# Reshaping a nanobody interface on a VCBS domain: a worked example

The target is a VCBS domain-containing protein from Pseudomonadota, and the sequence shown may be only one domain of it. The binder is a nanobody, a single antibody domain that recognizes its target mainly through three loops, CDR1, CDR2 and CDR3. Both chains are numbered sequentially from their first residue, so the nanobody numbers do not follow an antibody scheme.

Target sequence: TNVVGVAKGTVPTGQNVTGNVNTAVNGEYGKIVLKADGSYTYELNNNDPRVNALLDGQQLKDTFTYTIRDADGDVSTTTITVTINGHTDGVPGVTVPDANG

Starting nanobody sequence: QVKLEESGGGLVQAGGSLRLSCAASGRTASDYNMGWFRQTPGKERELVAAISPDGRMTHYADSVKGRFTISRDNAKSTVYLQMNSLKPEDTAVYYCAAWSLDDPSLYWGPGTQVTVSS

Co-folded model of the target and the binder:
């Protein structure tokens, strides 16, 4: 099972995404690198005023769509949502839930 | 869709006070986080203070804590920055900003100059 596509945001139901695997994909508040094996990193853009000013207890959400393909060639497309949390007197932290499923 | 207009800037002696106002027009300004940023020539805008839509949460840059107070009056669609004990290093263009958590909207005012003389 491999990730075969990653894109910013959501896509219409039934559509798949291809490409951008192992490559930085810009989201709304940072960028993601999603690897073929499903592992990923997210780099927050601390220069974004909305990120910089995030208040304690507030959250921002950055959503990406990805497609996986299994050994039989069957594809599944879903989303991953990165949650950015505000910190009192500190840099906002990133909390990433598991992919829906 | 949100227009911001700052006022209240000017020249003040060190130790003095100024109150900045930011009038918001357009739809539903009361649904936005609002705040103040400042910029000196050659530097990026830096956060000064932020306030939540209901006014219950605030945040201040360390450099202004205890001297500046942010507040809002949602009935007047206006955000204020009370600046006390001003220092020459507070000299900057001050920008009002409004942004949402639920969409990528980010709005800026044109800025107002604050100059603090020693």
């Amino acid at each position: 099972t491999n990730v075969v596509g990653v894109a910013k945001g959501t896509v219409p139901t039934g559509q798949n995404v291809t490409g951008n695997v192992n490559t930085a994909v810009n989201g709304e508040y940072g960028k993601i690198v999603l690897k073929a094996d499903g592992s990923y990193t997210y780099e927050l853009n601390n220069n974004d005023p909305r990120v910089n000013a995030l208040l304690d207890g507030q959250q921002l959400k950055d959503t990406f769509t990805y497609t996986i393909r299994d050994a039989d060639g069957d594809v599944s497309t879903t989303t991953i949502t990165v949650t950015i949390n505000g910190h009192t007197d500190g840099v906002p932290g990133v909390t990433v839930p598991d992919a829906n499923g | 869709q949100v227009k911001l207009e700052e006022s209240g800037g000017g020249l003040v002696q060190a130790g003095g006070s100024l109150r900045l106002s930011c009038a918001a027009s357009g739809r539903t300004a009361s649904d936005y986080n609002m705040g103040w940023f400042r910029q000196t020539p050659g530097k990026e805008r830096e956060l000064v203070a932020a306030i939540s839509p209901d006014g219950r949460m605030t945040h201040y840059a360390d450099s202004v804590k205890g001297r500046f107070t942010i507040s809002r009056d949602n009935a007047k669609s206006t955000v204020y920055l009370q600046m006390n004990s001003l220092k020459p290093e507070d000299t900057a263009v001050y920008y009002c900003a409004a942004w949402s958590l639920d969409d990528p909207s980010l709005y800026w005012g044109p800025g107002t100059q604050v100059t603090v003389s020693s």

The nanobody sat over a compact patch of the target. One part was a short helical stretch containing P49, R50, N52 and A53. The chain continued through a loop, L54 to Q58, into a strand that began with Q59 and L60. A separate loop placed E28 and Y29 at the edge. The patch was chemically mixed, with greasy surface from proline, alanine and leucine, a positive charge at R50, negative charges at E28 and D56, and the polar side chains of Q58 and Q59.

In the starting design, CDR3 covered much of this patch. Binder W99 lay against target R50 and A53, L101 against Q58 and L60, L106 against P49 and R50, and P104 against E28. Framework residues F37 and W108 met target P49, while L47 met N52 and A53. From CDR1, N33 hydrogen-bonded to target Q58, and from CDR2, M57 rested on L55, D56 and Q58.

Every structure and every outcome below is a model's prediction, not a laboratory measurement, and whether any of these nanobodies truly binds is unknown.

## T58Q

The first mutation replaced T58, in CDR2, with glutamine. In the parent, the threonine made only marginal contact with target L55. The mutant was predicted to be tolerated, ranking level with the parent, which was kept. Q58 of the binder had the same faint contact with L55. The longer polar side chain probably changed little because this position contributed little to begin with.

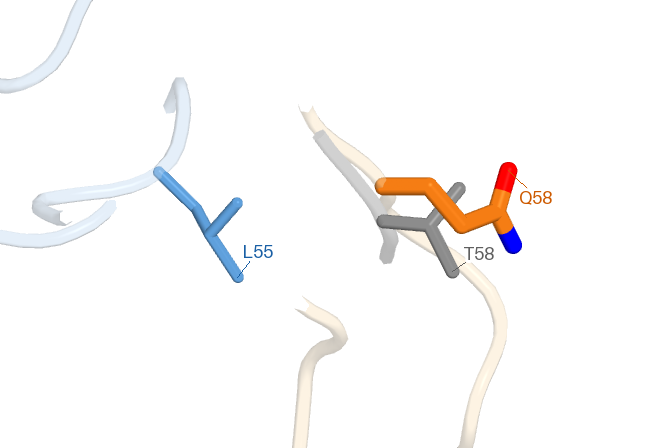
Close-up of T58Q, with the old side chain in gray, the new one in orange and target L55 in blue. Dashes in these pictures mark polar contacts in a single prediction; the text counts only contacts that most of the models share.

## P104R

P104, in CDR3, packed against target E28, and its backbone hydrogen-bonded to target R50. The mutation put arginine here. It was predicted to be damaging, so the parent stayed in place. The model gave no trustworthy placement for the mutant, which leaves no new contacts to read. One plausible reason is charge: the added arginine would have come near target R50, which is also positive.

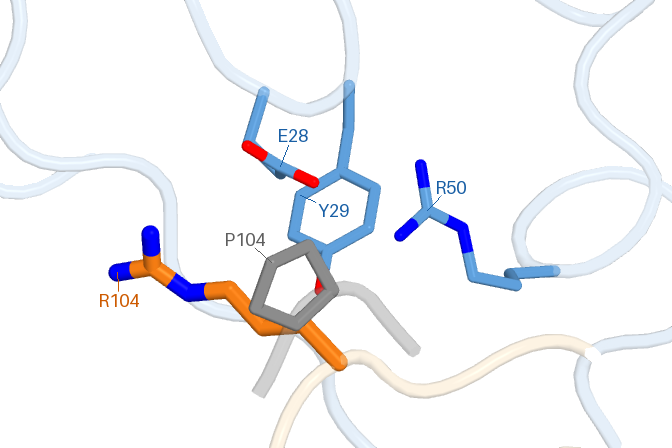
Close-up of P104R, with target residues E28, Y29 and R50.

## L101T

L101, in CDR3, lay against target Q58 and L60, one polar neighbor and one greasy one. The mutation exchanged leucine for the smaller threonine, which carries both a methyl and a hydroxyl group. This mutant was predicted to be advantageous and became the new parent. T101 touched the same two residues, so the contact list alone does not explain the gain. Threonine's mixed character may simply suit this mixed pair better than a purely greasy side chain does.

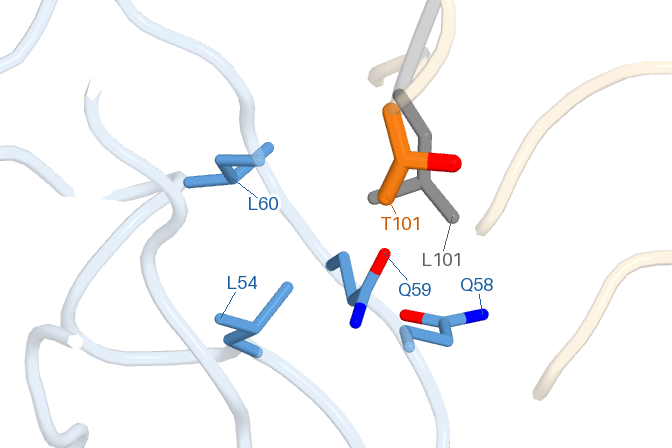
Close-up of L101T, with target residues L54, Q58, Q59 and L60.

## L106S

L106, near the end of CDR3, packed on target P49 and R50. Serine, small and polar, took its place. The mutant was predicted to be severely damaging, and the parent with T101 was retained. The model no longer settled on a reliable pose. Serine probably offered too little greasy surface to replace what leucine had given against P49.

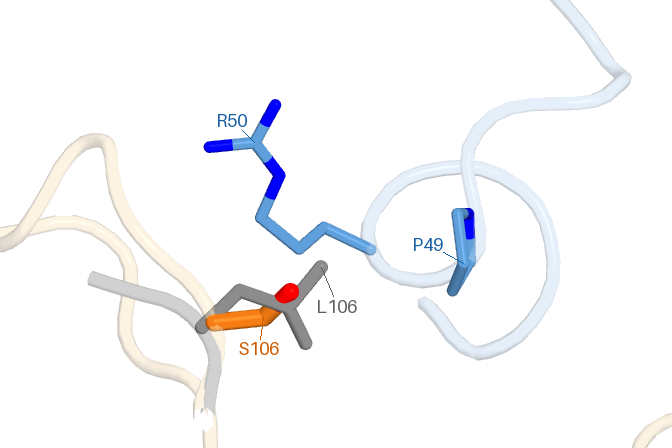
Close-up of L106S, the mutant laid onto the earlier design's pose, with target residues P49 and R50.

## T101A

The next mutation returned to position 101, where the parent's threonine packed on target Q58 and L60. Alanine keeps a methyl group but has no hydroxyl and less bulk. The prediction was again severely damaging, and T101 remained. With no dependable pose, the mutant's contacts cannot be described. The loss of size, of the hydroxyl, or of both may be responsible.

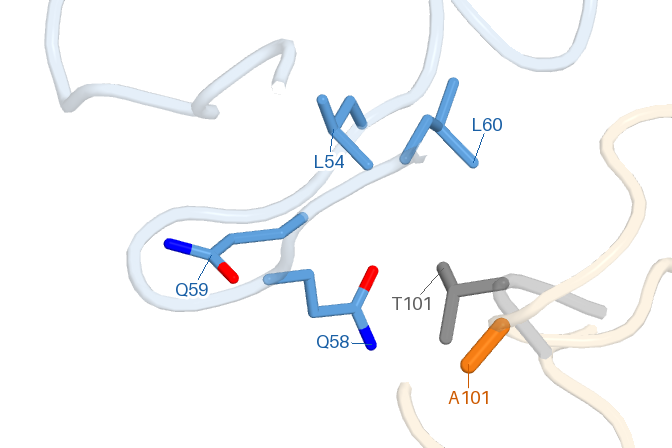
Close-up of T101A, the mutant laid onto the earlier design's pose, with target residues L54, Q58, Q59 and L60.

## S100K

S100, the CDR3 neighbor of T101, only grazed target L60. The mutation introduced lysine, which is long and positively charged. Despite the slight original contact, the mutant was predicted to be severely damaging and was not carried forward. The model did not produce a pose it could support. A bulky charge beside a greasy leucine is a likely source of trouble, though the contacts cannot confirm it.

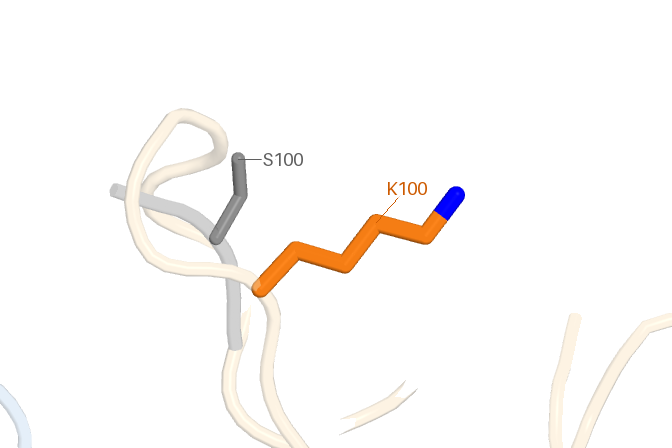
Close-up of S100K, where no target residue is close enough to be drawn.

## N33E, H59Q, W99F and D102N

This mutant combined four mutations. In the parent, N33 of CDR1 hydrogen-bonded to target Q58, H59 of CDR2 lightly touched L55, and W99 of CDR3 packed on R50 and A53. D102, also in CDR3, had no steady target contact. Together the changes were predicted to be advantageous, and all four joined T101 in the new parent.

E33 kept the hydrogen bond to target Q58 and also packed on L55. Binder Q59 now packed on L55 as well, F99 held the contacts of the former tryptophan, and N102 still touched nothing steadily. Binder A50, which had not been mutated, gained contact with target A53. The fuller coverage of L55 may have helped, but the four mutations arrived together and none can be given the credit.

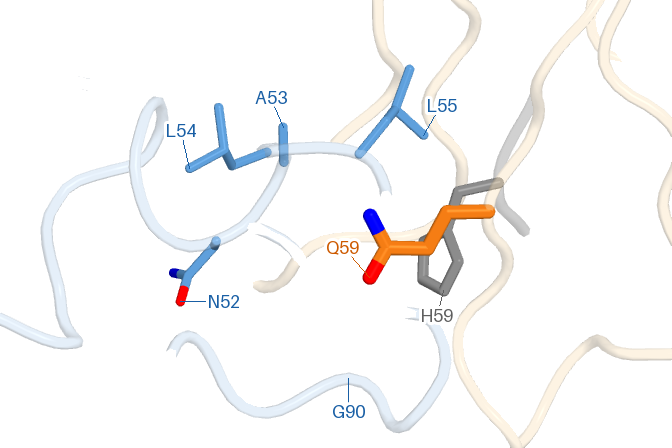
Close-up of H59Q, with target residues N52, A53, L54, L55 and G90.

## F99L, T101Q, D103K and L106V

Four CDR3 mutations were again made at once. In the parent, F99 packed on target R50 and A53, T101 on Q58 and L60, and L106 on P49 and R50, while D103 came only marginally near Y29. The combination was predicted to be severely damaging, and the parent was left unchanged.

L99 still reached R50 and A53 and added P49, and V106 kept both of leucine's contacts. Q101 exchanged its packing for a hydrogen bond to target Q58, K103 moved to the fringe of R50, and P104 lost E28. Several of these shifts could have hurt, and this mutant alone cannot separate them.

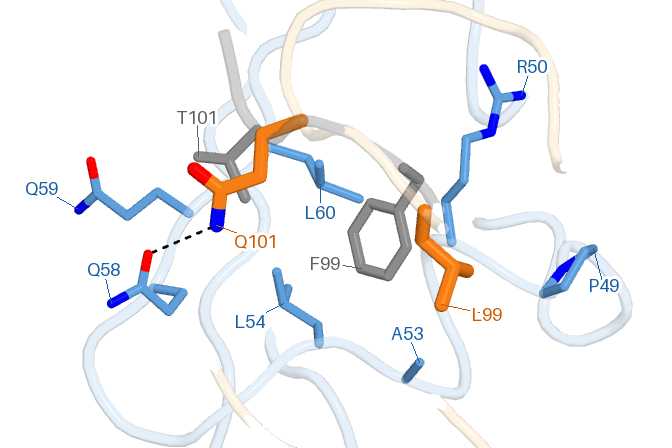
Close-up of F99L and T101Q, with target residues P49, R50, A53, L54, Q58, Q59 and L60.

## L106F

Here L106, packed on target P49 and R50, became phenylalanine, exchanging one greasy side chain for a larger, aromatic one. The mutant was predicted to be severely damaging, so leucine stayed. F106 touched the same two residues, but binder A50 lost its contact with target A53. The likeliest reading is that the space filled by leucine does not easily accept a wider ring.

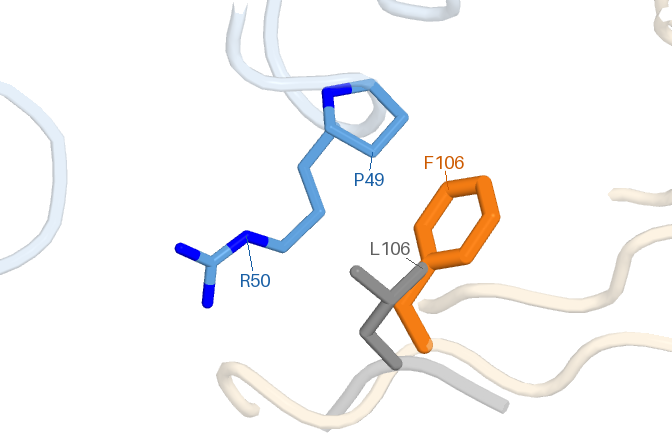
Close-up of L106F, with target residues P49 and R50.

## T101Q

This mutant carried T101Q by itself, replacing the threonine that packed on target Q58 and L60. It was predicted to be severely damaging, and T101 was kept. Q101 now packed on target Q59 instead, while binder A50 gained L55 and F99 gained L60. Glutamine's extra length probably disturbed the local fit, and the new contacts did not make up for it. The result also shows that T101Q was harmful enough on its own to sink the previous combination, although its three companions remain unjudged.

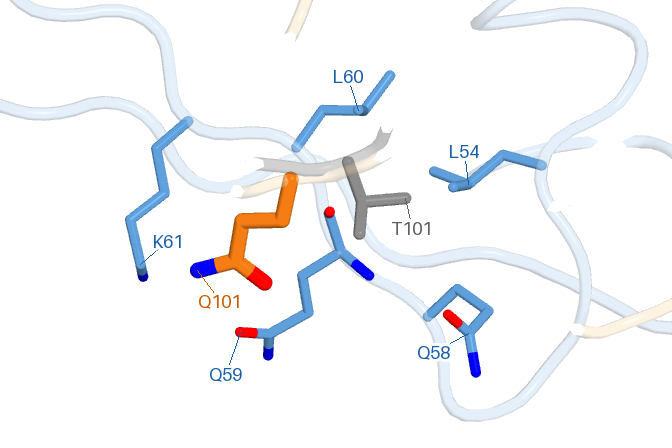
Close-up of T101Q, with target residues L54, Q58, Q59, L60 and K61.

## D103S

D103, in CDR3, sat at the margin of the interface, barely within reach of target Y29. Serine removed its negative charge and some of its size. The mutant was predicted to be tolerated, with no real change in rank, and the parent was kept. S103 had the same weak contact with Y29, which suggests that the aspartate's charge was not doing important work here.

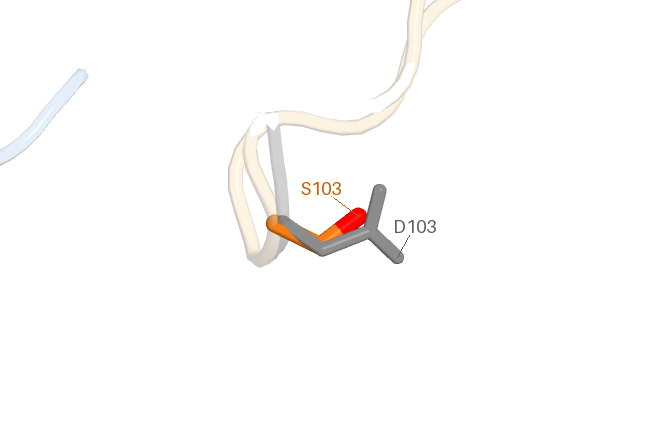
Close-up of D103S, where no target residue is close enough to be drawn.

## T58L

Position 58 of the binder was tested again, this time with greasy leucine in place of the threonine that lightly touched target L55. This mutation, too, was predicted to be tolerated, and the parent did not change. L58 came no closer to target L55 than threonine had. Polar or greasy, the side chain at this position seems to matter little.

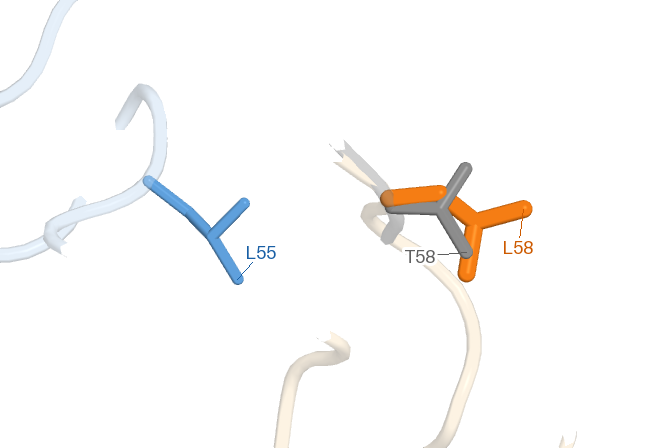
Close-up of T58L, with target residue L55.

## Q59Y

Binder Q59, in CDR2, packed on target L55. Tyrosine brought a large aromatic ring to the position. The mutant was predicted to be tolerated, neither better nor worse, so glutamine remained.

Similar rank hid a considerable rearrangement. Y59 turned to target T88 and D89. Binder E33 now packed on Q58, F99 gained L54, and T101 moved from target Q58 to target Q59. In exchange, A50 lost A53, and the backbone of P104 lost its hydrogen bond to R50. The gains and losses may roughly have cancelled.

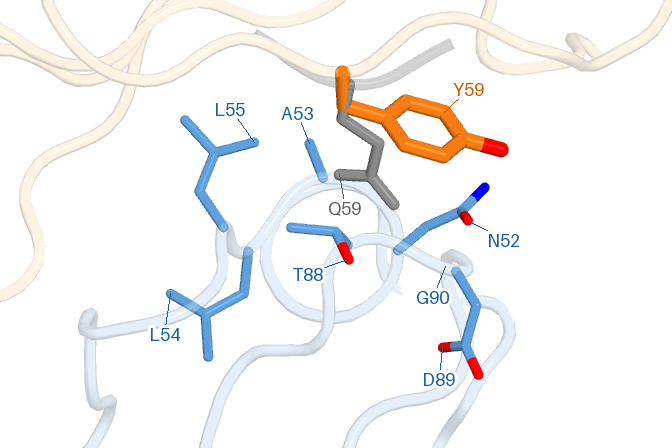
Close-up of Q59Y, with target residues N52, A53, L54, L55, T88, D89 and G90.

## L106P

L106, still packed on target P49 and R50, was next replaced by proline, which is greasy but rigid. The prediction was severely damaging, and leucine was retained. No convincing pose emerged. Proline restricts the backbone and cannot fill space as leucine does, and either effect could be to blame.

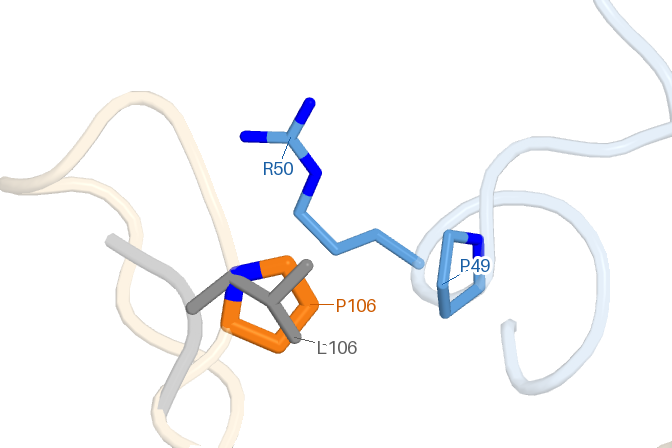
Close-up of L106P, the mutant laid onto the earlier design's pose, with target residues P49 and R50.

## F99P

F99 packed on target R50 and A53 from the first part of CDR3. Proline replaced it, removing the aromatic ring. This mutant was predicted to be severely damaging, and the parent kept F99. The model could not place it with confidence. Losing the broad aromatic surface, stiffening the loop, or both would fit the result.

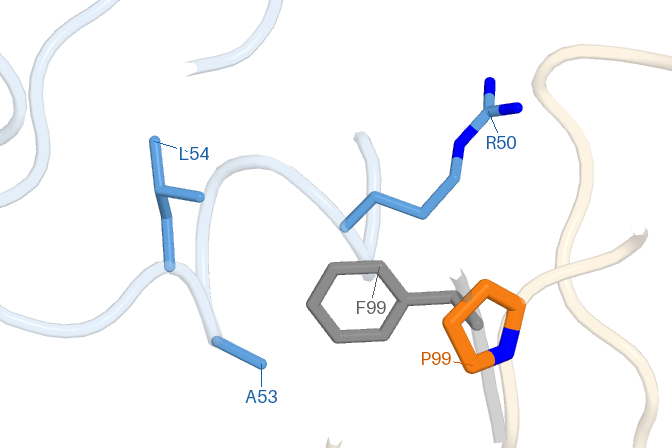
Close-up of F99P, the mutant laid onto the earlier design's pose, with target residues R50, A53 and L54.

## I51P

I51, in CDR2, made only slight contact with target L55. Its replacement by proline was nevertheless predicted to be severely damaging, and isoleucine stayed. Again there was no reliable pose to examine. Since little direct contact was at stake, the harm more likely came from proline's constraint on the binder's own backbone.

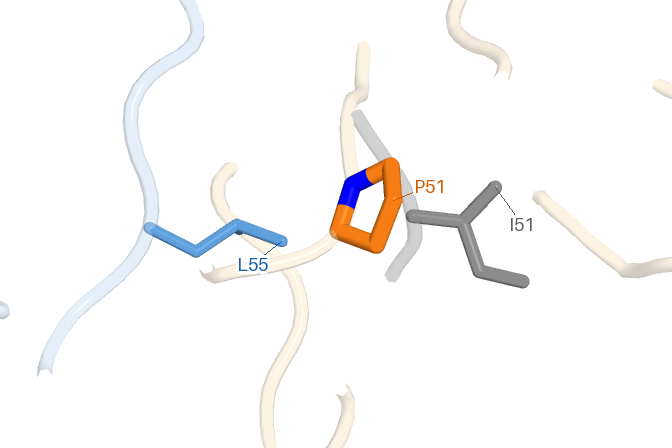
Close-up of I51P, the mutant laid onto the earlier design's pose, with target residue L55.

## D103Y

Position 103 was revisited, with tyrosine replacing the aspartate that hovered near target Y29. The mutant was predicted to be advantageous and became the parent. Y103 had no more than the same marginal contact with Y29. Elsewhere, binder L47 let go of target N52, and the backbone of P104 gave up its hydrogen bond to R50. The contacts therefore do not explain the improvement.

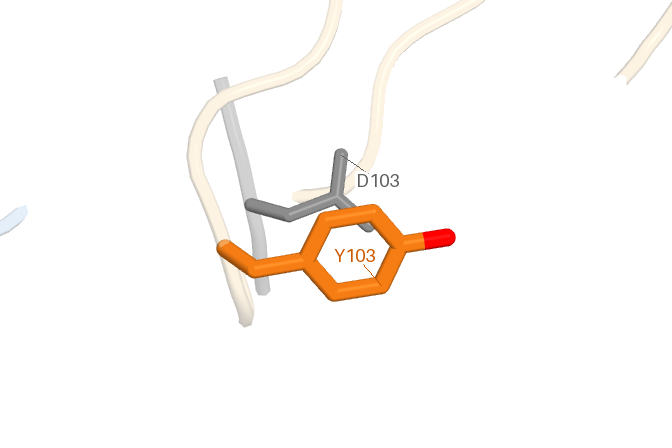
Close-up of D103Y, where no target residue is close enough to be drawn.

## T101N

In the new parent, T101 still packed on target Q58 and L60. Asparagine is similar in size but more polar, and it lacks threonine's methyl group. The mutant was predicted to be severely damaging, and the parent stood.

N101 made no steady contact with the target. Binder E33 lost its hydrogen bond to Q58, the side chain of binder Q59 lost one to the backbone of A53, and P104 lost E28. L47 regained N52, and S105 formed a hydrogen bond to R50. Without its methyl group, residue 101 probably had little to hold it against L60.

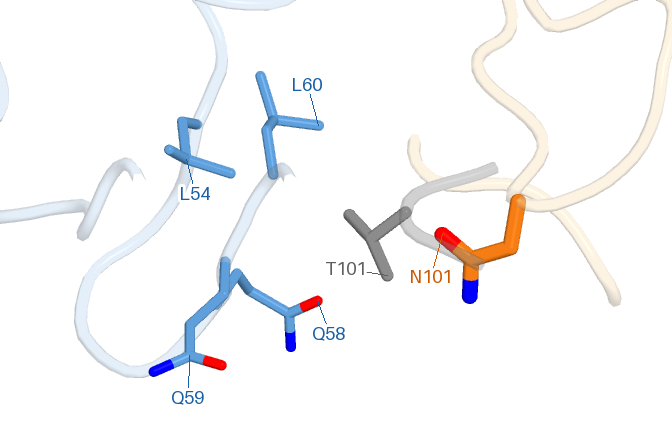
Close-up of T101N, with target residues L54, Q58, Q59 and L60.

## The best design

The D103Y mutant finished as the best design. It carried six mutations relative to the start: N33E, H59Q, W99F, L101T, D102N and D103Y. Taken together, they were predicted to be strongly advantageous.

Final nanobody sequence: QVKLEESGGGLVQAGGSLRLSCAASGRTASDYEMGWFRQTPGKERELVAAISPDGRMTQYADSVKGRFTISRDNAKSTVYLQMNSLKPEDTAVYYCAAFSTNYPSLYWGPGTQVTVSS

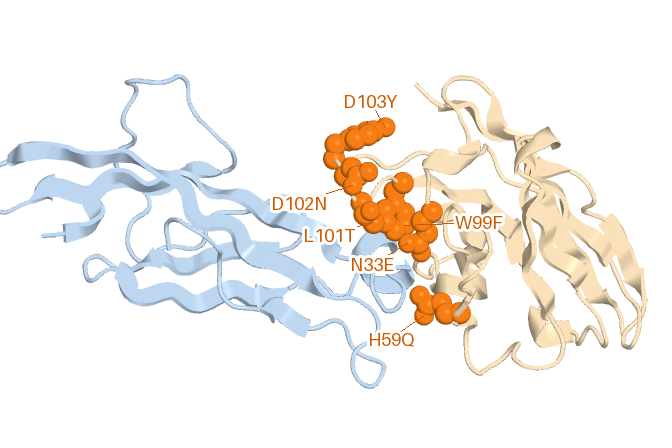
The whole final complex, with the target in pale blue, the binder in pale orange and the side chains that differ from the start as orange spheres.

## What this target wants from a binder

The predictions favor a CDR3 that fits closely over the target's helical stretch and the strand beside it. Binder position 106 is best served by leucine against target P49 and R50. Serine, phenylalanine and proline all failed there, while valine was seen only within a failed combination. Position 101 calls for threonine facing Q58 and L60. Leucine ranked lower, and alanine, glutamine and asparagine were severely damaging, so neither polarity nor small size is enough by itself.

Position 99 appears to need an aromatic side chain over R50 and A53. Proline was damaging, but the choice of phenylalanine over tryptophan was never tested alone. Around target L55 and Q58, glutamate at 33 and glutamine at 59 belong to a favorable set whose separate contributions are unknown, and tyrosine at 59 was also tolerated. Framework residues F37, L47 and W108 supply greasy contacts to P49 and A53, though none of them was varied.

Tyrosine is favored at 103 for reasons the contacts do not show, and position 58 is permissive. The changes to avoid are added positive charge at 100 or 104 and proline at 51, 99 or 106. The failures at 51 and 100 carry a broader lesson: a residue that hardly touches the target can still be one the predicted interface depends on.